# Mutations in a nanobody directed at an IS110-family transposase

The target was a transposase IS116/IS110/IS902 C-terminal domain-containing protein from Bacillota.

Target sequence: MSKRGSPYLRKALFRAAFVASNTDPVFKAYYQKKRMEGKHHNVAIGAVARKLCYTIYAVLKNNVPYEVQAPLE

Starting nanobody, numbered sequentially along the chain: QVQLVESGGGLVQAGGSLRLSCTASGRTFNIFYMAWFRQAPGKEREFLATVFWIDGDTYYMDSVKGRFTISRDKGKNTVYLQMDSLKPEDTAVYYCTAKLVSNLGGAYWGQGTQVTVSS

In silico complex, binder last:
Amino acid sequence: MSKRGSPYLRKALFRAAFVASNTDPVFKAYYQKKRMEGKHHNVAIGAVARKLCYTIYAVLKNNVPYEVQAPLE
Amino acid sequence: QVQLVESGGGLVQAGGSLRLSCTASGRTFNIFYMAWFRQAPGKEREFLATVFWIDGDTYYMDSVKGRFTISRDKGKNTVYLQMDSLKPEDTAVYYCTAKLVSNLGGAYWGQGTQVTVSS
Repeated sequence: MSKRGSPYLRKALFRAAFVASNTDPVFKAYYQKKRMEGKHHNVAIGAVARKLCYTIYAVLKNNVPYEVQAPLE
Repeated sequence: QVQLVESGGGLVQAGGSLRLSCTASGRTFNIFYMAWFRQAPGKEREFLATVFWIDGDTYYMDSVKGRFTISRDKGKNTVYLQMDSLKPEDTAVYYCTAKLVSNLGGAYWGQGTQVTVSS
């Protein structure tokens, strides 16, 4: 379902999730929580990527809400 | 940019409770998460709990799970840490942190609030 989104966005999010899981203490702990639940490495990175996706989307809306609402179509 | 102000620390007897608050001000519209850390004298800073800002999902380290509760009030840009069943080993300076999507390379930190748990 949501994993059927753009391949470019999914690759970028996975790369960002991999970096965050190694460099940010909160995302590292979140990754480790998923691993302790028995999730495979790639599944745990995917869970981090979902958190990043929700938050990046919210930031883009907040940073440029009227600019995004302008007629893009 | 963003300022974080913690409050609610103090002296409490073992078994007691405290509630910490941390309010973010400034450019706060793109909060990724807010989290609590602590640092006891001579020890490394330790992550305790986080709340992801958009969906409210939480995560706790095993050392505090079941005793500490993190929560948020998005309207006040405030995160709370309810600390119950406090032990002397919980004595530390408690720090609030916020991660913004606009600055993924770093986090904002508060000045810290002292929590002292006496036996």

All structures and binding effects described here came from computation rather than measurement.

## 1. Positions 28 and 59

With p.Thr28Met + p.Tyr59Trp, predicted binding was stronger than for the starting nanobody, and this candidate became the reference. Neither residue at CDR1 position 28 made lasting contact. In CDR2, tryptophan kept the tyrosine's contacts with target Ala29 and Lys33 and added Tyr30. Its broader ring was the likelier contributor, although the mutations were not separated.

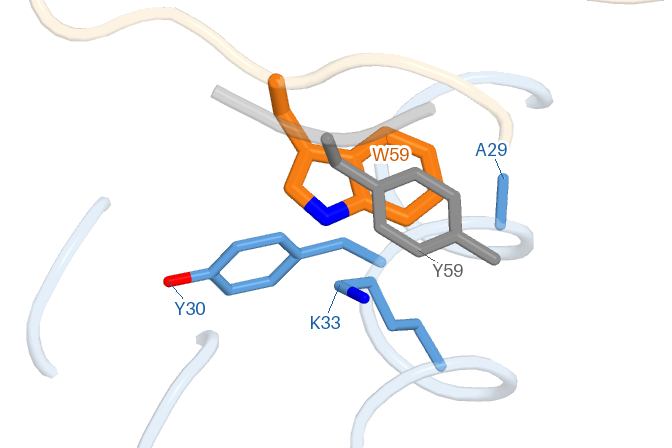
The p.Tyr59Trp site beside target Ala29, Tyr30 and Lys33, with the old side chain gray, the new one orange and target residues blue. The close-ups each come from a single predicted structure, whose polar contacts are dashed; only those that persist from model to model count as bonds in the text.

## 2. Positions 29, 32, 33 and 57

The combination p.Phe29Tyr + p.Phe32Leu + p.Tyr33Lys + p.Asp57Glu was computed to be unfavorable and was dropped. In a shifted pose, CDR1 position 29 lost contact with target Pro65, and position 32 with target Leu52. Lys33 replaced the tyrosine's hydrogen bond to target Asp24 with a salt bridge, while Glu57 preserved the bridge to target Lys51. Reduced aromatic packing may have outweighed the added charge pair.

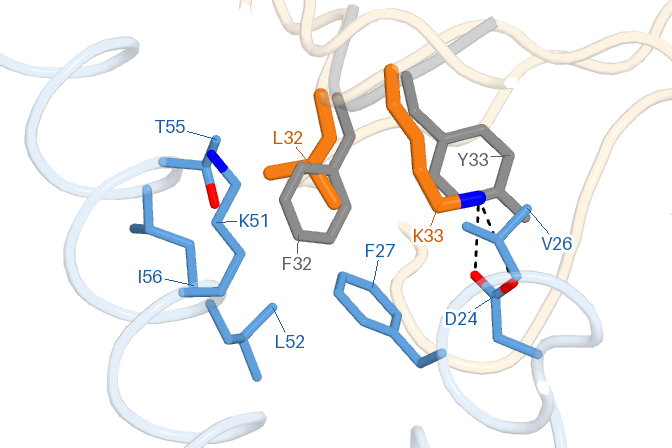
The p.Phe32Leu + p.Tyr33Lys sites with target Asp24, Phe27, Leu52 and Thr55.

## 3. Position 32

Alone, p.Phe32Ile left predicted binding about level with the reference, so phenylalanine stayed. The smaller isoleucine touched target Thr55 but no longer Phe27 or Leu52. As the nanobody shifted, its Trp59 and Trp109 picked up target Val26 and Pro25, respectively, perhaps offsetting the losses.

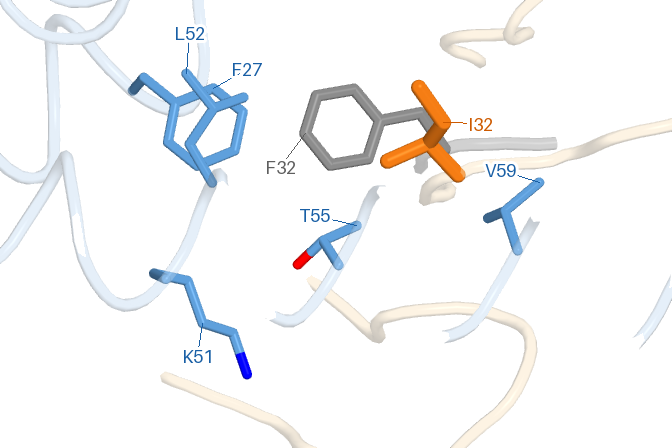
The p.Phe32Ile site with target Phe27, Leu52 and Thr55.

## 4. Position 54

The CDR2 mutation p.Ile54Leu was computed to be essentially neutral and was not adopted. Both side chains rested against target Ala58, as might be expected of hydrophobic isomers that differ only in branching.

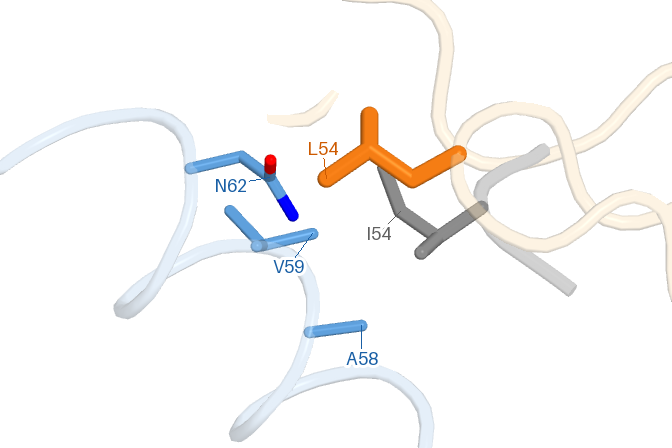
The p.Ile54Leu site near target Ala58, Val59 and Asn62.

## 5. Positions 33 and 50

A candidate carrying p.Tyr33Leu + p.Thr50Asn was less likely to bind, by the model, and was set aside. It could not be placed reliably, so its contacts were unknown. In the reference, Tyr33 had hydrogen-bonded to target Asp24 and covered Val26 and Phe27, while Thr50 also met target Val26. Leucine cannot supply that side-chain bond, and the more polar asparagine may have suited the valine poorly.

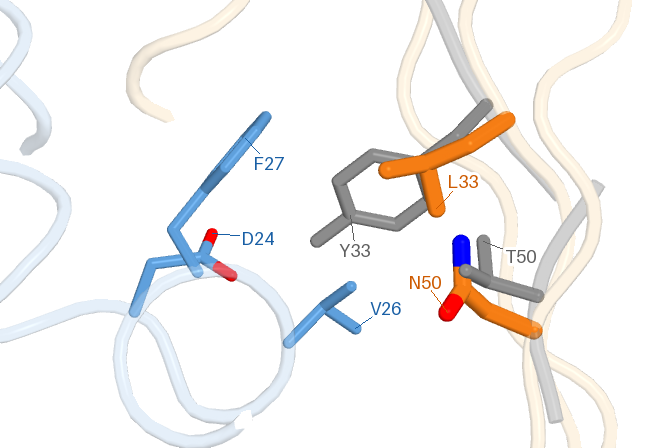
The p.Tyr33Leu + p.Thr50Asn sites with target Asp24, Val26 and Phe27.

## 6. Positions 35 and 57

Predicted binding was much weaker after p.Ala35Leu + p.Asp57Leu, and the reference stood. No dependable pose emerged. Leucine at position 57 could not reproduce the aspartate's salt bridge to target Lys51. Ala35 had only grazed target Val26, and a bulkier residue there might have crowded the nanobody's own side chains.

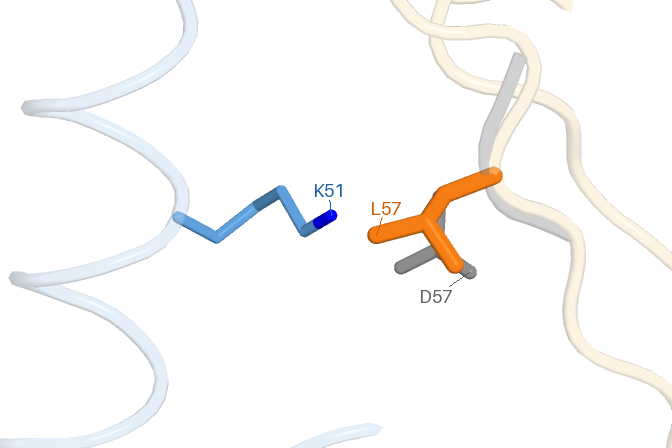
The p.Asp57Leu site and target Lys51, with the candidate laid onto the earlier design's pose.

## 7. Positions 32 and 35

The pair p.Phe32Thr + p.Ala35Val was expected to give a far weaker binder and was discarded. Its placement, too, was uncertain. Threonine offered a small, partly polar substitute for the ring that had lain against target Phe27, Leu52 and Thr55. Since isoleucine had been tolerated there, either that polarity or the enlargement of position 35 could have been responsible.

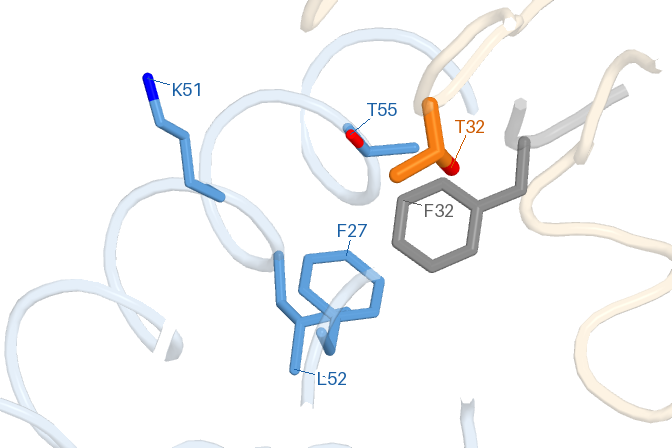
The p.Phe32Thr site with target Phe27, Leu52 and Thr55.

## 8. Position 54

With p.Ile54Pro, predicted binding was far stronger, and the candidate became the reference. Where isoleucine had touched target Ala58, proline packed against target Tyr54. The pose changed so that nanobody Phe52 also reached that tyrosine, while Trp59 packed against target Val26 and hydrogen-bonded to its backbone. Because leucine had made little difference, proline's restriction of the CDR2 backbone was a more plausible cause than hydrophobicity alone.

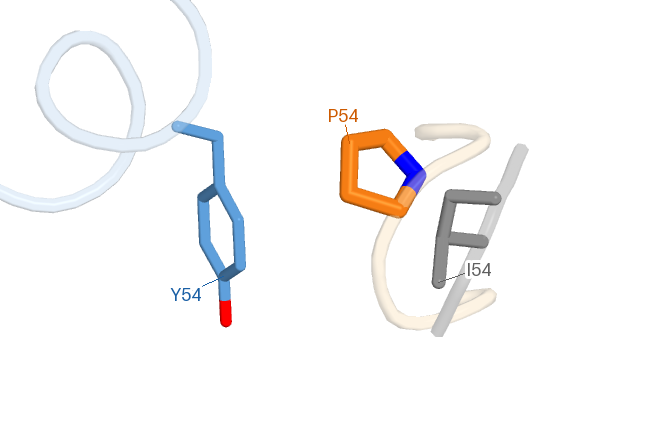
The p.Ile54Pro site beside target Tyr54, with the old nanobody laid onto the new pose.

## 9. Positions 32, 50, 52 and 103

Together, p.Phe32Asn + p.Thr50Val + p.Phe52Tyr + p.Asn103Gln were computed to be strongly unfavorable, and none was kept. Polar Asn32 retained target Thr55 but lost hydrophobic Phe27 and Leu52, and Tyr52 lacked the phenylalanine's contact with target Tyr54. Val50 still met target Val26, and CDR3 position 103 remained unengaged. The accompanying shift cost Trp59 its hydrogen bond, so the penalty may have had several sources.

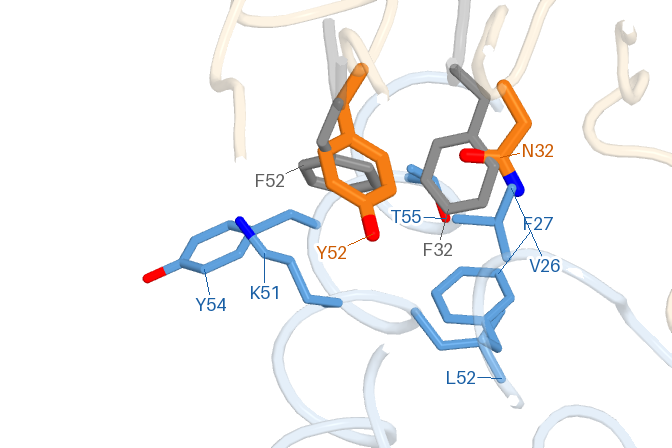
The p.Phe32Asn + p.Phe52Tyr sites with target Phe27, Lys51, Leu52, Tyr54 and Thr55.

## 10. Position 107

Introducing p.Ala107Asn made no appreciable difference to predicted binding, and the reference was unchanged. Neither residue at this CDR3 position held a persistent contact with the target, which probably explained the tolerance.

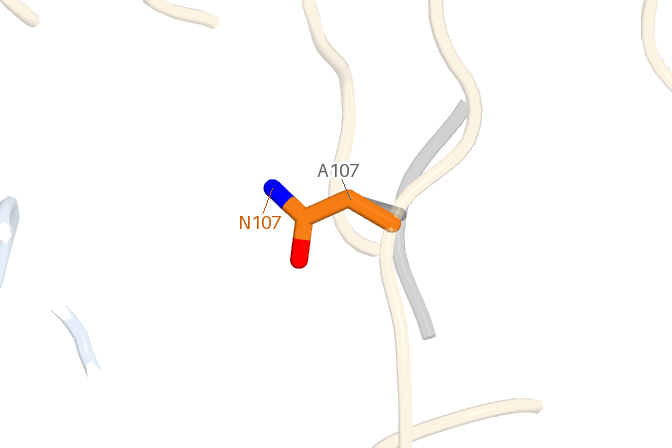
The p.Ala107Asn site, with no target residue close enough to be drawn.

## 11. Positions 35 and 59

By the model, p.Ala35Met + p.Trp59Phe made the nanobody much less likely to bind, and neither was retained. Met35 reached target Val26, but Phe59, lacking the indole NH, could not hydrogen-bond to that residue's backbone. It kept target Ala29 and Tyr30 and gained Lys33, while losing Val26, Phe27 and Lys51. Nanobody Tyr33 and Phe37 also lost contacts as the pose moved, possibly reflecting crowding by methionine.

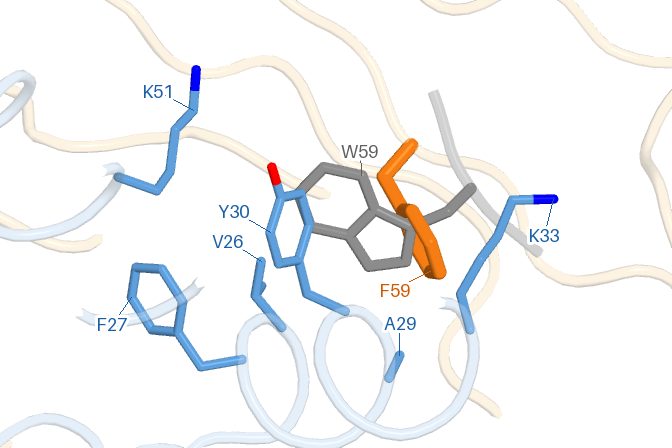
The p.Trp59Phe site with target Val26, Phe27, Ala29, Tyr30, Lys33 and Lys51.

## 12. Positions 30, 52, 59 and 104

The set p.Asn30Gly + p.Phe52Tyr + p.Trp59Tyr + p.Leu104Ser greatly weakened predicted binding and was rejected. Tyr52 took over the hydrogen bond to the backbone of target Val26, while Tyr59 touched only target Ala29 and Lys33. In CDR3, Ser104 lost the leucine's contact with target Thr55, as did the unchanged Val101. Position 30 stayed marginal. The replacement bond apparently could not compensate for the other changes.

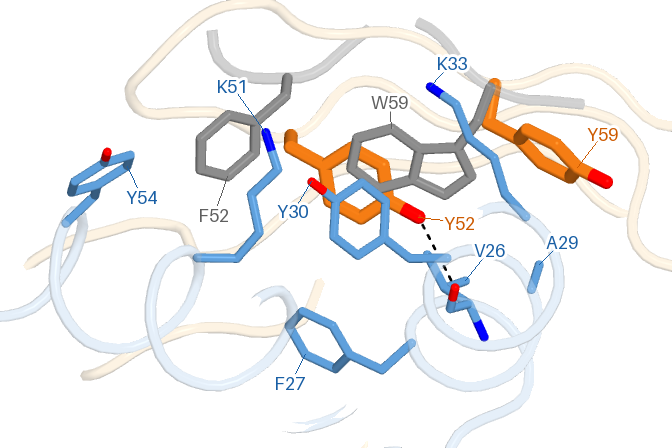
The p.Phe52Tyr + p.Trp59Tyr sites with target Val26, Phe27, Ala29, Tyr30, Lys33 and Lys51.

## 13. Positions 59 and 101

A much weaker binder was expected from p.Trp59Tyr + p.Val101Pro, so the reference remained. Tyr59 lay against target Ala29, Tyr30 and Lys33, without tryptophan's backbone hydrogen bond or its reach to Val26, Phe27 and Lys51. Pro101 gave up the valine's contact with target Thr55. The smaller ring again seemed a poor substitute, although proline could also have distorted CDR3.

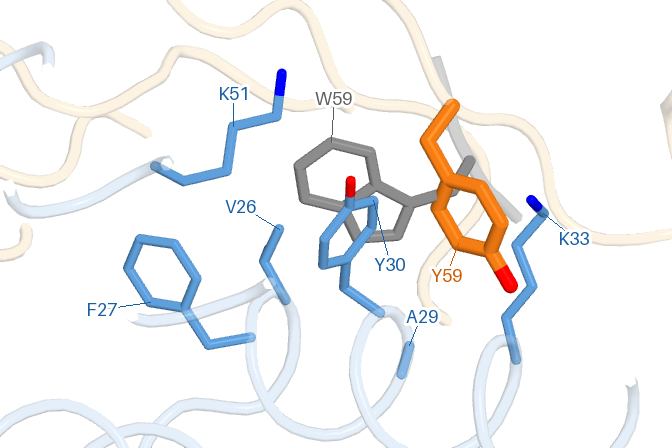
The p.Trp59Tyr site with target Val26, Phe27, Ala29, Tyr30, Lys33 and Lys51.

## 14. Positions 29 and 52

For p.Phe29Asp + p.Phe52Tyr, predicted binding was weaker, and the candidate went no further. Tyr52 kept target Phe27 and Lys51 and hydrogen-bonded to the lysine's backbone, but lost target Tyr54. Position 29 had no stable target contact before or after, so any cost of the aspartate was presumably indirect, perhaps through the shape of CDR1.

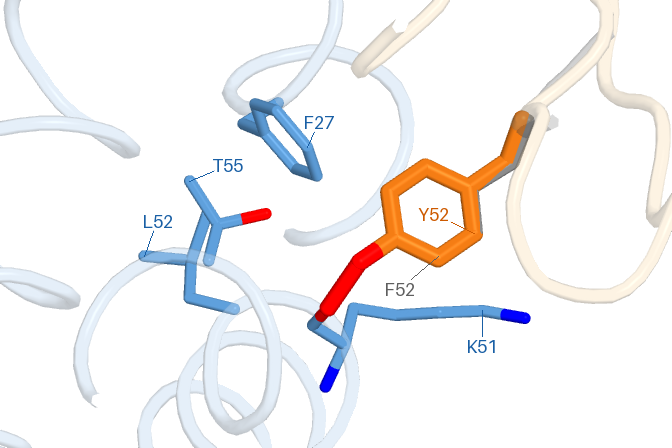
The p.Phe52Tyr site with target Phe27, Lys51 and Thr55, the old nanobody laid onto the new pose.

## 15. Positions 30, 52, 55 and 107

The combination p.Asn30Ser + p.Phe52Gln + p.Asp55Gly + p.Ala107Asn was computed to be favorable and became the reference. Gln52 exchanged the phenylalanine's packing on target Phe27, Lys51 and Tyr54 for contact and a hydrogen bond with Thr55. Gly55 gave up a salt bridge to target Lys51, and Ser30 made no lasting contact. Asn107, neutral on its own, now touched target Pro25.

In the new pose, nanobody Phe32 extended to target Ile56 and Val59, although Trp59 lost its backbone hydrogen bond. Glycine's flexibility may have let CDR2 settle differently, but no single mutation could be credited.

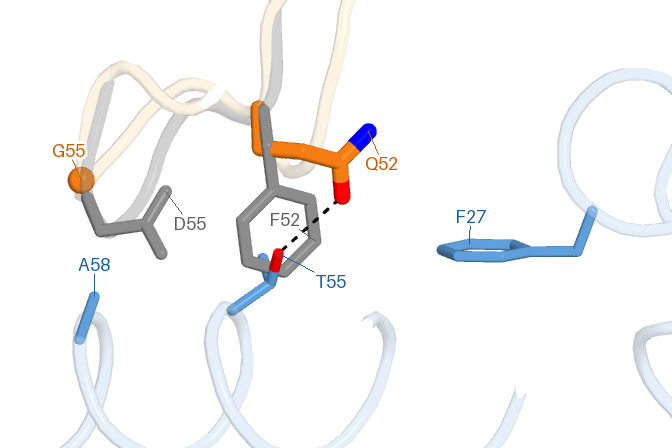
The p.Phe52Gln + p.Asp55Gly sites with target Phe27, Thr55 and Ala58, the old nanobody laid onto the new pose.

## 16. Positions 32, 50, 54 and 55

With p.Phe32Tyr + p.Thr50Ser + p.Pro54Tyr + p.Gly55Glu, the nanobody was far less likely to bind, by the model, and the reference held. Tyr32 lost target Phe27, Leu52 and Ile56, and Ser50 only brushed target Val26. The new tyrosine at position 54 lay toward target Asn62 and Val64, and Gln52 lost its hydrogen bond. Glu55 gained a salt bridge to target Lys61 and a hydrogen bond to Asn62, but these peripheral contacts apparently did not offset the lost central packing and proline restraint.

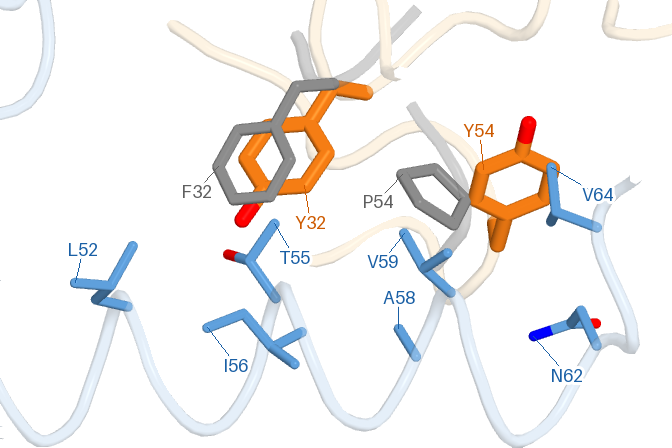
The p.Phe32Tyr + p.Pro54Tyr sites with target Leu52, Thr55, Ile56, Val59, Asn62 and Val64.

## The resulting design and the target's preferences

Candidate 15 was the best overall, with a confidently modelled interface and far stronger predicted binding than the starting nanobody. It carried p.Thr28Met + p.Asn30Ser + p.Phe52Gln + p.Ile54Pro + p.Asp55Gly + p.Tyr59Trp + p.Ala107Asn.

Final sequence: QVQLVESGGGLVQAGGSLRLSCTASGRMFSIFYMAWFRQAPGKEREFLATVQWPGGDTWYMDSVKGRFTISRDKGKNTVYLQMDSLKPEDTAVYYCTAKLVSNLGGNYWGQGTQVTVSS

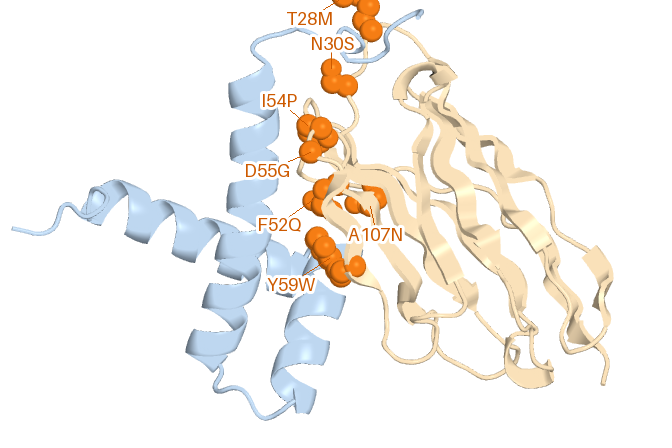
The final complex, with the target pale blue, the nanobody pale orange and side chains differing from the start as orange spheres.

The predictions favored hydrophobic coverage of two helical stretches of the target. Around target Pro25, Val26 and Phe27, this came from nanobody Tyr33, Phe37, Phe47, Thr50, Trp59 and Trp109. Position 32 bridged to target Leu52, Thr55, Ile56 and Val59 with phenylalanine, although isoleucine had been tolerated in an earlier reference. Proline at 54 gave the only isolated gain, and the best design paired it with Gln52, bonded to target Thr55, and Gly55.

Polar partners completed the interface: nanobody Tyr33 and Lys99 for target Asp24, nanobody Asp57 for target Lys51, and nanobody Asp62 for target Lys33.

The predictions disfavored candidates that enlarged Ala35, replaced Tyr33, put polar groups at 32 or tyrosine at 52, or shrank Trp59, though each of these was tested only alongside other mutations. They also argued against adding salt bridges or hydrogen bonds at the expense of hydrophobic packing around target Val26, Phe27 and Leu52.